Side-chain swaps in a nanobody designed against a bacterial HNH endonuclease

The starting design was a 125-residue nanobody (VHH) modelled against a bacterial HNH endonuclease. Its CDR1 lay along a target helix bearing Glu13 and Lys20, and CDR2 reached the target's Lys20 and Phe28. CDR3 touched the same helix, the target loop around Asp38 and the strand residue Arg40.

Target sequence: MAKGYKANKERQEDIGTFGKAIGKRAGFKCEWCESKEDLRVWDHQPDLPPAMETLAMLCRQCRELADDRKADANELRSIRNALWSDIPAVAEGAAKVLAQCKESWVRDAIEQSFIDESLKAELLARSQIWK

Starting binder: QVQLVESGGGSVQAGGSLRLSCAASGSTLSVNTMGWFRQAPGKEREGVAALSTFDDSTYYADSVKGRFTVSLDNAKNTVYLQMNSLKPEDTALYYCAASFSFSPDSLDESLYDYWGQGTQVTVSA

Co-folded model of the target and the binder:
């Protein structure tokens, strides 16, 4: 298991240097649920150097979901459309949160998405337990 | 690492004006919101004004609207607070703060990541 390559605060400052570019891409809204509250850049792959494809703009609530808070069904529905983003951090991050839910629509949405095939296979393997 | 240094405080008669400056240095590209807060003796610190560094949107506490103006000089990484029509109740230690957040419409200090040491403003009747 590799640690992050920088101290927590220093890494957040590095991620922040992408802030305005990510903000423009996101239309200054959460890239999962479109909320405008407390938007910050979120790091999908903390073990890799930050990049436009590994970063997403997320509101506080969605950052909490990304930090393993259990989502309720309404929250999962609010981020469903993120699966169709062409940005890996947005689509793959949302898929991981959605995979908490064992409902068939989640399985179908992940299956139909264009996220990384290795990740898709990992998430869908969990679904056998779901039934 | 962002360092914030306030200046421009001082004493002034009621009705007067002051301009506060806050110079930012270090990793300033990570800063998306700048704010001004103040704390009067025996009171809780309160938000005064905020500005988005990405689109220059501004927000103000009701008690200062129309009298105070926040502005940004991008070339100098310096934010200003122009304070006009000052009142004795504006007497406080004024702090500059910086945030990674893009939500400048909040004067909630919990959104702010870095703080200056403060500059005193004293308004005599």

All structures and outcomes were computed, and none was measured in a laboratory. Numbering ran sequentially along each chain rather than following an antibody scheme. Each variant was made from, and compared with, the parent sequence, meaning the best design up to that point.

Variant 1. Two CDR3 swaps were made, Ser99 to Thr and Phe102 to Glu. Ser99 had only grazed the target's Arg40, whereas Phe102 packed against Gly19, Phe28, Leu39 and Met57 and shared a backbone hydrogen bond with Leu39. With both in place, the binder was predicted to fall far short of the parent sequence. No reliable pose emerged. A charge in that hydrophobic patch was a plausible cause, although neither swap was tested alone.

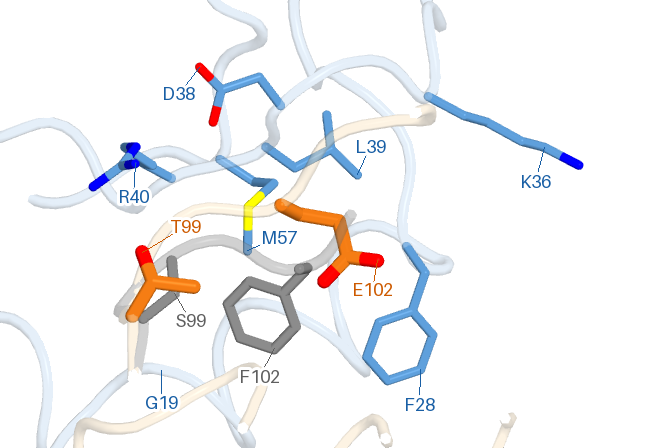
Phe102 to Glu and Ser99 to Thr, laid onto the earlier pose near target Phe28, Arg40 and Met57, with old side chains gray, new ones orange and target residues blue. The close-ups each come from a single predicted structure, whose polar contacts are dashed; some don't hold up in repeat predictions, and the text doesn't count them.

Variant 2. Phe102, on the same hydrophobic patch, was swapped to Leu. Relative to the parent sequence, this left predicted complex formation essentially unaffected. Leu102 kept the target's Phe28 and Met57 and the backbone bond to Leu39, suggesting that an aromatic ring was unnecessary. The swap was not retained.

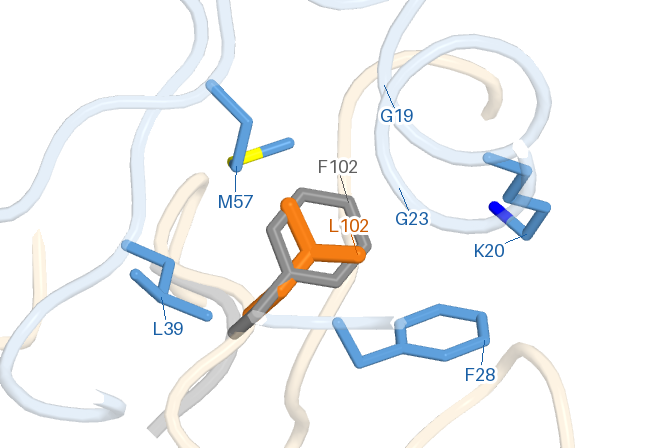
Phe102 to Leu beside target Phe28, Leu39 and Met57.

Variant 3. Leu111 in CDR3, which packed against the target's Asp38 and bonded to Arg40 through its backbone, was swapped to Arg. The variant was predicted to be a stronger binder and became the parent sequence. Arg111 kept both contacts and added a salt bridge to Glu37, so a positive charge probably suited this acidic loop. Elsewhere, binder Ser27, Asn32 and Asp113 gained hydrogen bonds to target Glu13, Lys20 and Lys9, respectively.

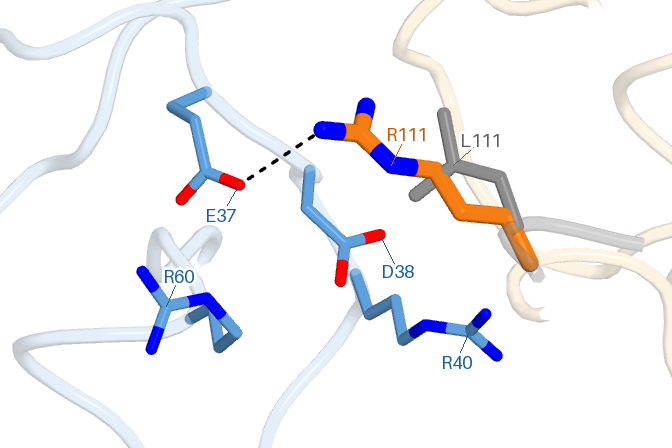
Leu111 to Arg beside target Glu37, Asp38 and Arg40.

Variant 4. Ser103 in CDR3, hydrogen-bonded to the target backbone at Lys36, Asp38 and Leu39, was swapped to Asp. The modelled complex weakened, and the swap was dropped. Asp103 lost those bonds and sat against the target's Asp38. The likely cost came from trading a hydrogen-bond donor for a repelling charge.

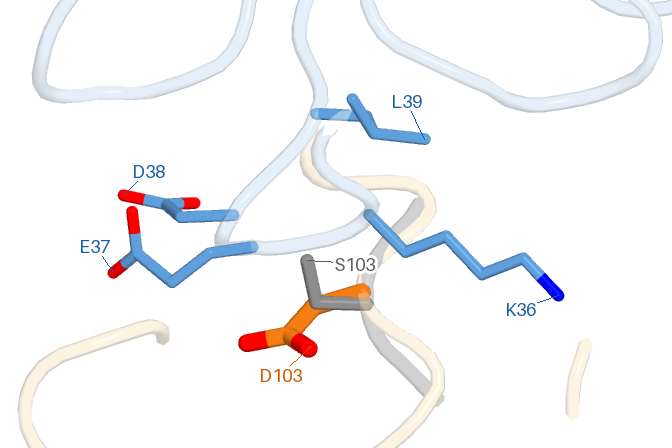
Ser103 to Asp beside the target loop from Lys36 to Leu39.

Variant 5. Leu29 to Thr in CDR1 was combined with Ser101 to Asn in CDR3. Leu29 had brushed the target helix, while Ser101 hydrogen-bonded to Asp38 and packed against Arg40. The binder was expected to grip more loosely, and the parent sequence stood. Thr29 remained peripheral. Asn101 bonded to the target's Val41 backbone instead of Asp38, binder Phe102 lost its backbone bond to Leu39, and Arg111 approached the like-charged Arg40. This suggested a displaced CDR3, though neither swap was isolated.

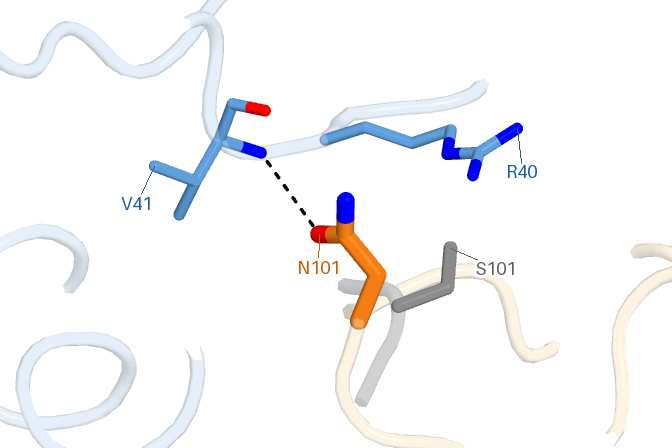
Ser101 to Asn near target Arg40 and Val41, with the old binder laid onto the new pose.

Variant 6. Ser101, the partner of the target's Asp38, was swapped to Asp. With this in place, the binder was predicted to underperform the parent sequence badly, and Ser101 stayed. The variant had no dependable pose. A carboxylate probably could not replace the hydroxyl's bond to Asp38 and would have repelled that residue.

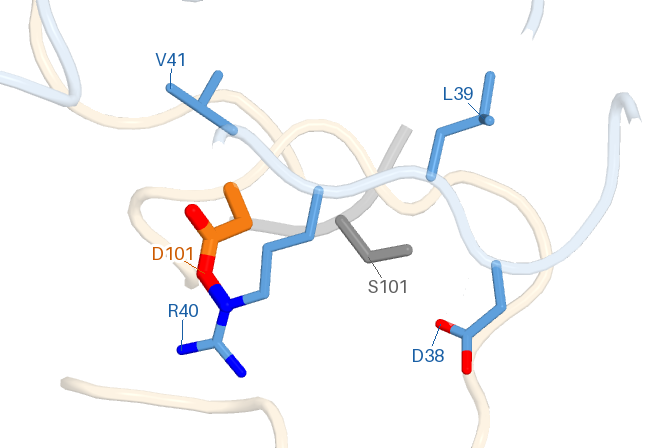
Ser101 to Asp near target Asp38 and Arg40.

Variant 7. Ser27 to Arg in CDR1 was combined with Phe102 to Leu. Ser27 had hydrogen-bonded to the target's Glu13, and Phe102 occupied the hydrophobic patch. The pair was predicted to favor complex formation, and both were carried forward. Arg27 formed salt bridges with Glu13 and Asp14, while Leu102 kept Gly19, Phe28 and Met57. Because Leu102 alone had been neutral on an earlier parent, the new charge pairing was the likelier source of the gain.

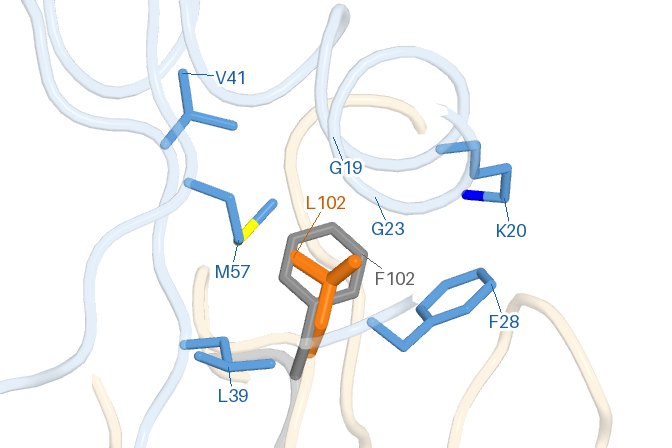
Phe102 to Leu among target Gly19, Phe28, Leu39 and Met57.

Variant 8. Leu29, in faint contact with the target's Gly16 and Thr17, was swapped to Asp. Predicted binding was about the same, so the parent sequence was kept. Asp29 packed against Thr17, and this edge position apparently tolerated a charge without benefiting from it.

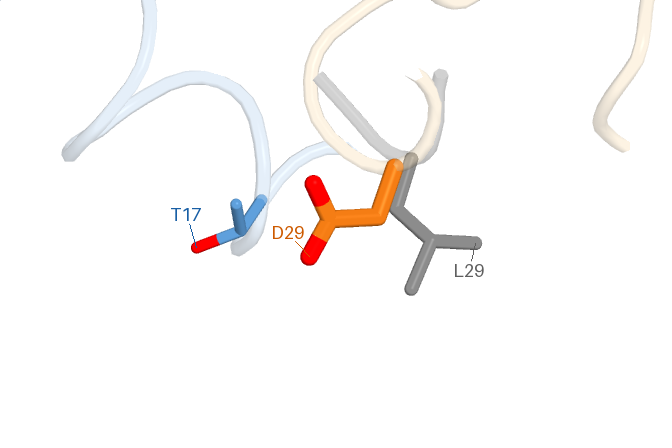
Leu29 to Asp beside target Thr17.

Variant 9. Ser30 in CDR1, which rested against the target's Glu13, was swapped to Tyr. The modelled complex weakened sharply, and the swap was discarded. No pose could be assigned with confidence. There may have been too little room for a ring so close to the helix.

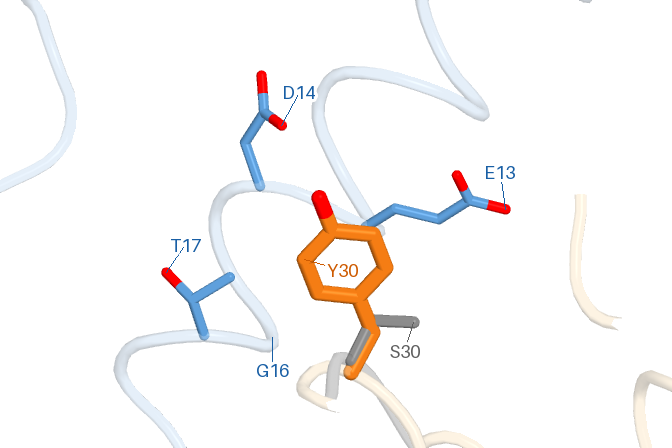
Ser30 to Tyr near target Glu13, Gly16 and Thr17.

Variant 10. Asp105 in CDR3, which only skimmed the target's Lys36 and Glu37, was swapped to Leu. The binder was expected to grip far more loosely, and Asp105 stayed. The variant lacked a reliable pose. Such slight contacts did not explain the loss, though Asp105 may have helped to shape CDR3.

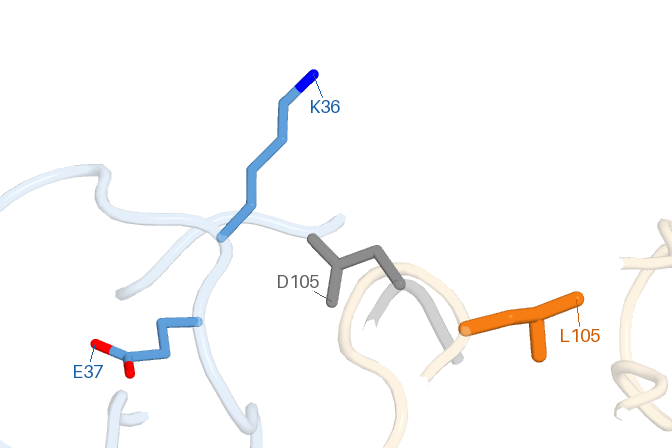
Asp105 to Leu near target Lys36 and Glu37.

Variant 11. Arg27 to Gly was combined with Phe100 to Ser in CDR3. Arg27 had paired with the target's Glu13 and Asp14, and Phe100 packed against Lys9, Gln12 and Glu13. The binder was predicted to perform far below the parent sequence, and neither swap was kept. Gly27 scarcely reached Glu13, Ser100 bonded to Arg40 instead, and binder Asp113 and Tyr114 lost their hydrogen bonds to the helix. Losing the hold on this helix probably explained the drop, but the two swaps could not be separated.

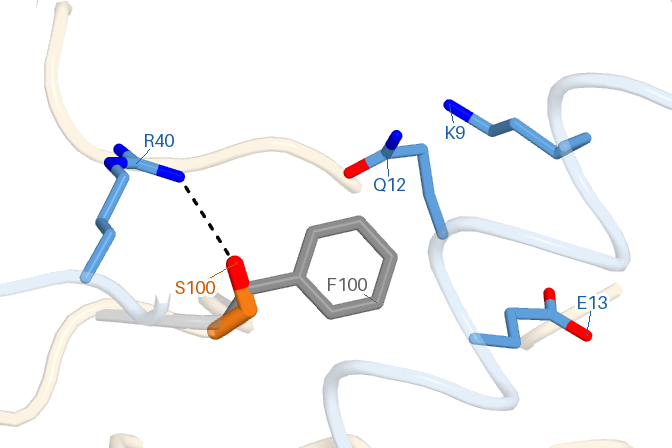
Phe100 to Ser near target Lys9, Gln12, Glu13 and Arg40.

Variant 12. Asn32 in CDR1, by then only lightly touching the target's Gly16, Gly19 and Lys20, was swapped to Ala. This was predicted to disfavor complex formation strongly, and the parent sequence stood. No trustworthy pose was found, and the sparse original contacts offered little explanation.

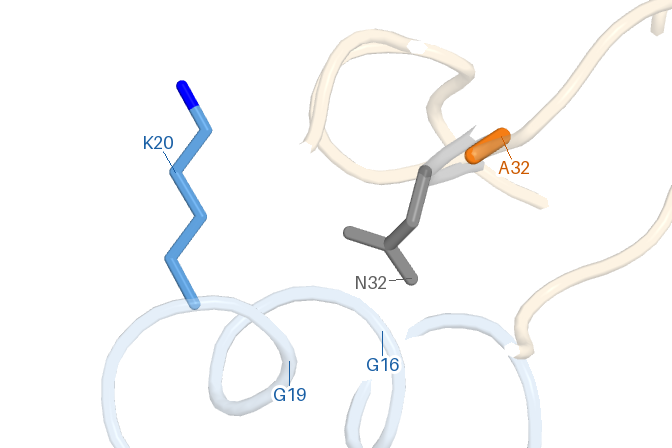
Asn32 to Ala near target Gly16, Gly19 and Lys20.

Variant 13. The same lightly engaged Asn32 was swapped to Ser. The variant was predicted to be a stronger binder and became the parent sequence. Ser32 merely grazed the target's Gly19, while binder Arg27 gained packing against Asp14 and Ser103 lost packing against Asp38. These shifts did not clearly explain the gain, but the contrast with Ala hinted that a polar group mattered.

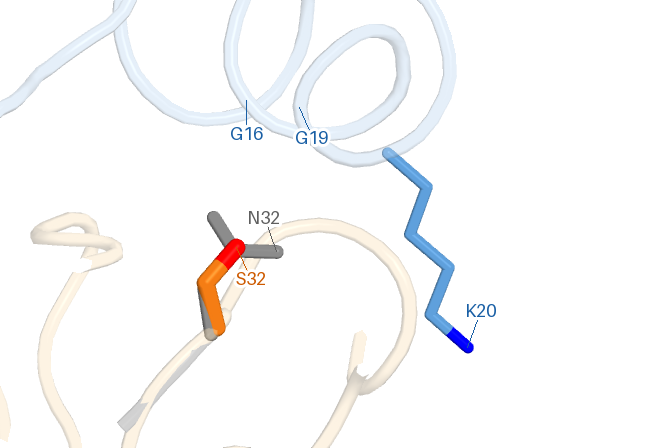
Asn32 to Ser near target Gly16, Gly19 and Lys20.

Variant 14. Leu29 to Asp was combined with Ser32 to His, both old residues having made only marginal contact with the target helix. The modelled complex strengthened, and both swaps were carried forward. Asp29 packed against Thr17, and His32 lay on Gly19 and hydrogen-bonded to the Gly16 backbone. Glycines leave a helix backbone exposed, which plausibly suited a polar ring. Asp29 had been neutral earlier, pointing to His32 without proving its role.

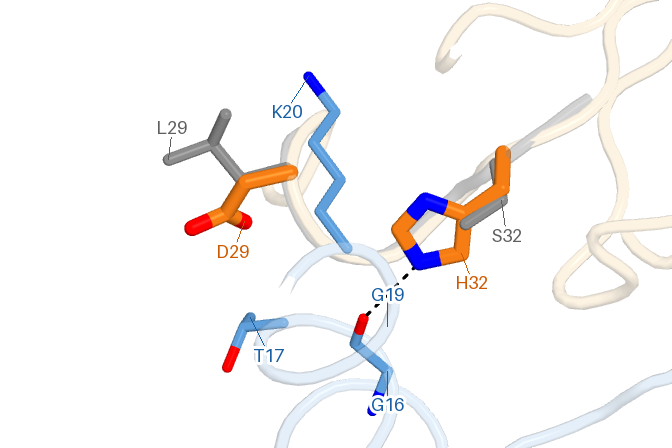
Ser32 to His and Leu29 to Asp beside target Gly16, Thr17 and Gly19.

Variant 15. Ser99 to Gln was combined with Arg111 to Lys. Ser99 had hardly reached the target's Arg40, while Arg111 engaged Glu37, Asp38 and Arg40. The binder was expected to grip much more loosely, and both swaps were dropped. Lys111 reproduced the arginine's contacts and Gln99 added a hydrogen bond to Arg40, so the contacts did not account for the loss.

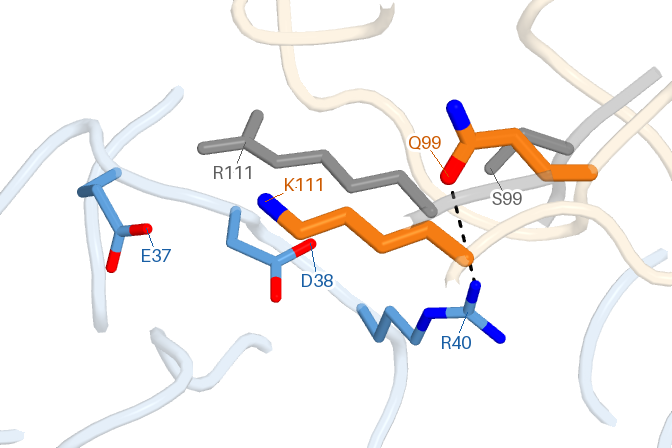
Arg111 to Lys and Ser99 to Gln near target Glu37, Asp38 and Arg40.

Variant 16. Leu102 to Phe was combined with Tyr114 to Lys in CDR3. Leu102 had packed against the target's Phe28 and Met57, and Tyr114 against Lys9 and Glu13, also hydrogen-bonding to the latter. The binder was predicted to fall well short of the parent sequence, which was kept. Phe102 still filled its patch, but Lys114 made no lasting contact and binder Phe100 lost Lys9 and Gln12. Since Phe102 had served earlier, removal of the tyrosine was the likelier cause.

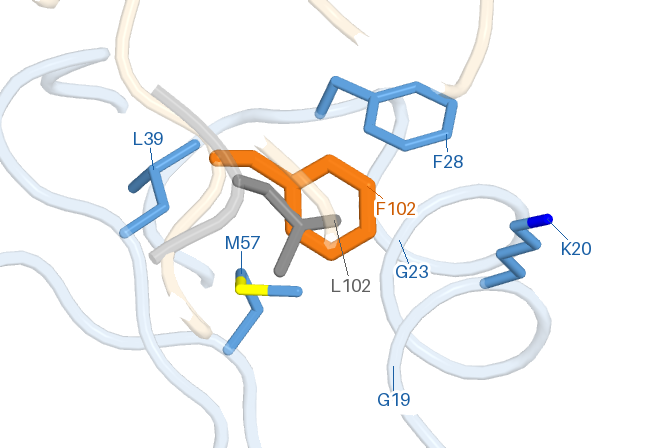
Leu102 to Phe beside target Gly19, Phe28 and Met57.

Variant 17. Arg27, salt-bridged to the target's Glu13 and Asp14, was swapped to Lys. Predicted complex formation was essentially unaffected, and Arg27 was retained. Lys27 packed against Glu13 and kept the bridge to Asp14, suggesting that either positive side chain could serve.

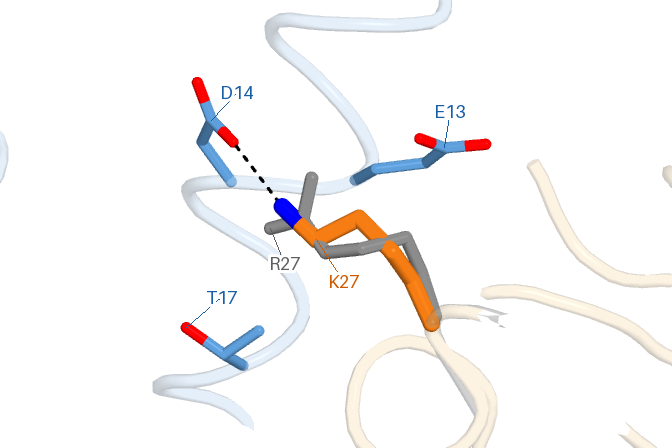
Arg27 to Lys beside target Glu13 and Asp14.

The best design was variant 14, which carried Ser27 to Arg, Leu29 to Asp, Asn32 to His, Phe102 to Leu and Leu111 to Arg. It was predicted to bind far better than the starting design, with a confidently modelled interface.

Final binder: QVQLVESGGGSVQAGGSLRLSCAASGRTDSVHTMGWFRQAPGKEREGVAALSTFDDSTYYADSVKGRFTVSLDNAKNTVYLQMNSLKPEDTALYYCAASFSLSPDSLDESRYDYWGQGTQVTVSA

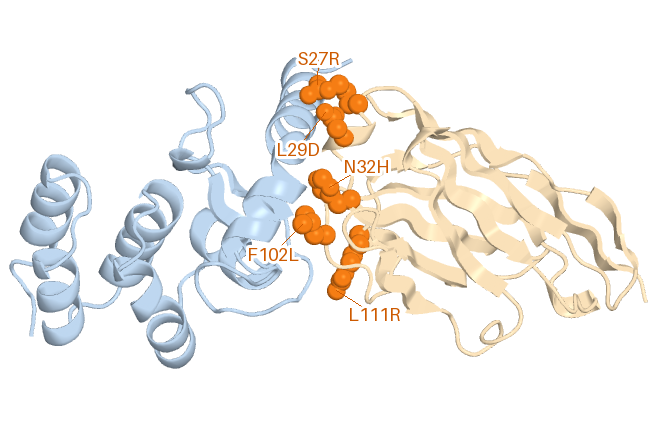
The final complex, with the target pale blue, the binder pale orange and side chains that differ from the start as orange spheres.

Overall, the predictions favored positive binder side chains at two acidic sites on the target: Arg or Lys at 27 for Glu13 and Asp14, and Arg at 111 for Glu37. They favored Leu or Phe at 102 against the target's Phe28 and Met57, and serines at 101 and 103 for hydrogen bonding to the loop around Asp38. Along the target helix, the preferred binder had a small residue at 30, polar Ser or His at 32, and aromatic Phe100 and Tyr114, although these aromatics were only replaced in paired swaps.

The predictions argued against acidic residues at binder positions 101 and 103, a bulky ring at 30, Ala at 32 and Leu in place of Asp105. On the weaker evidence of paired swaps, they also disfavored a charge at 102 and larger residues at 99.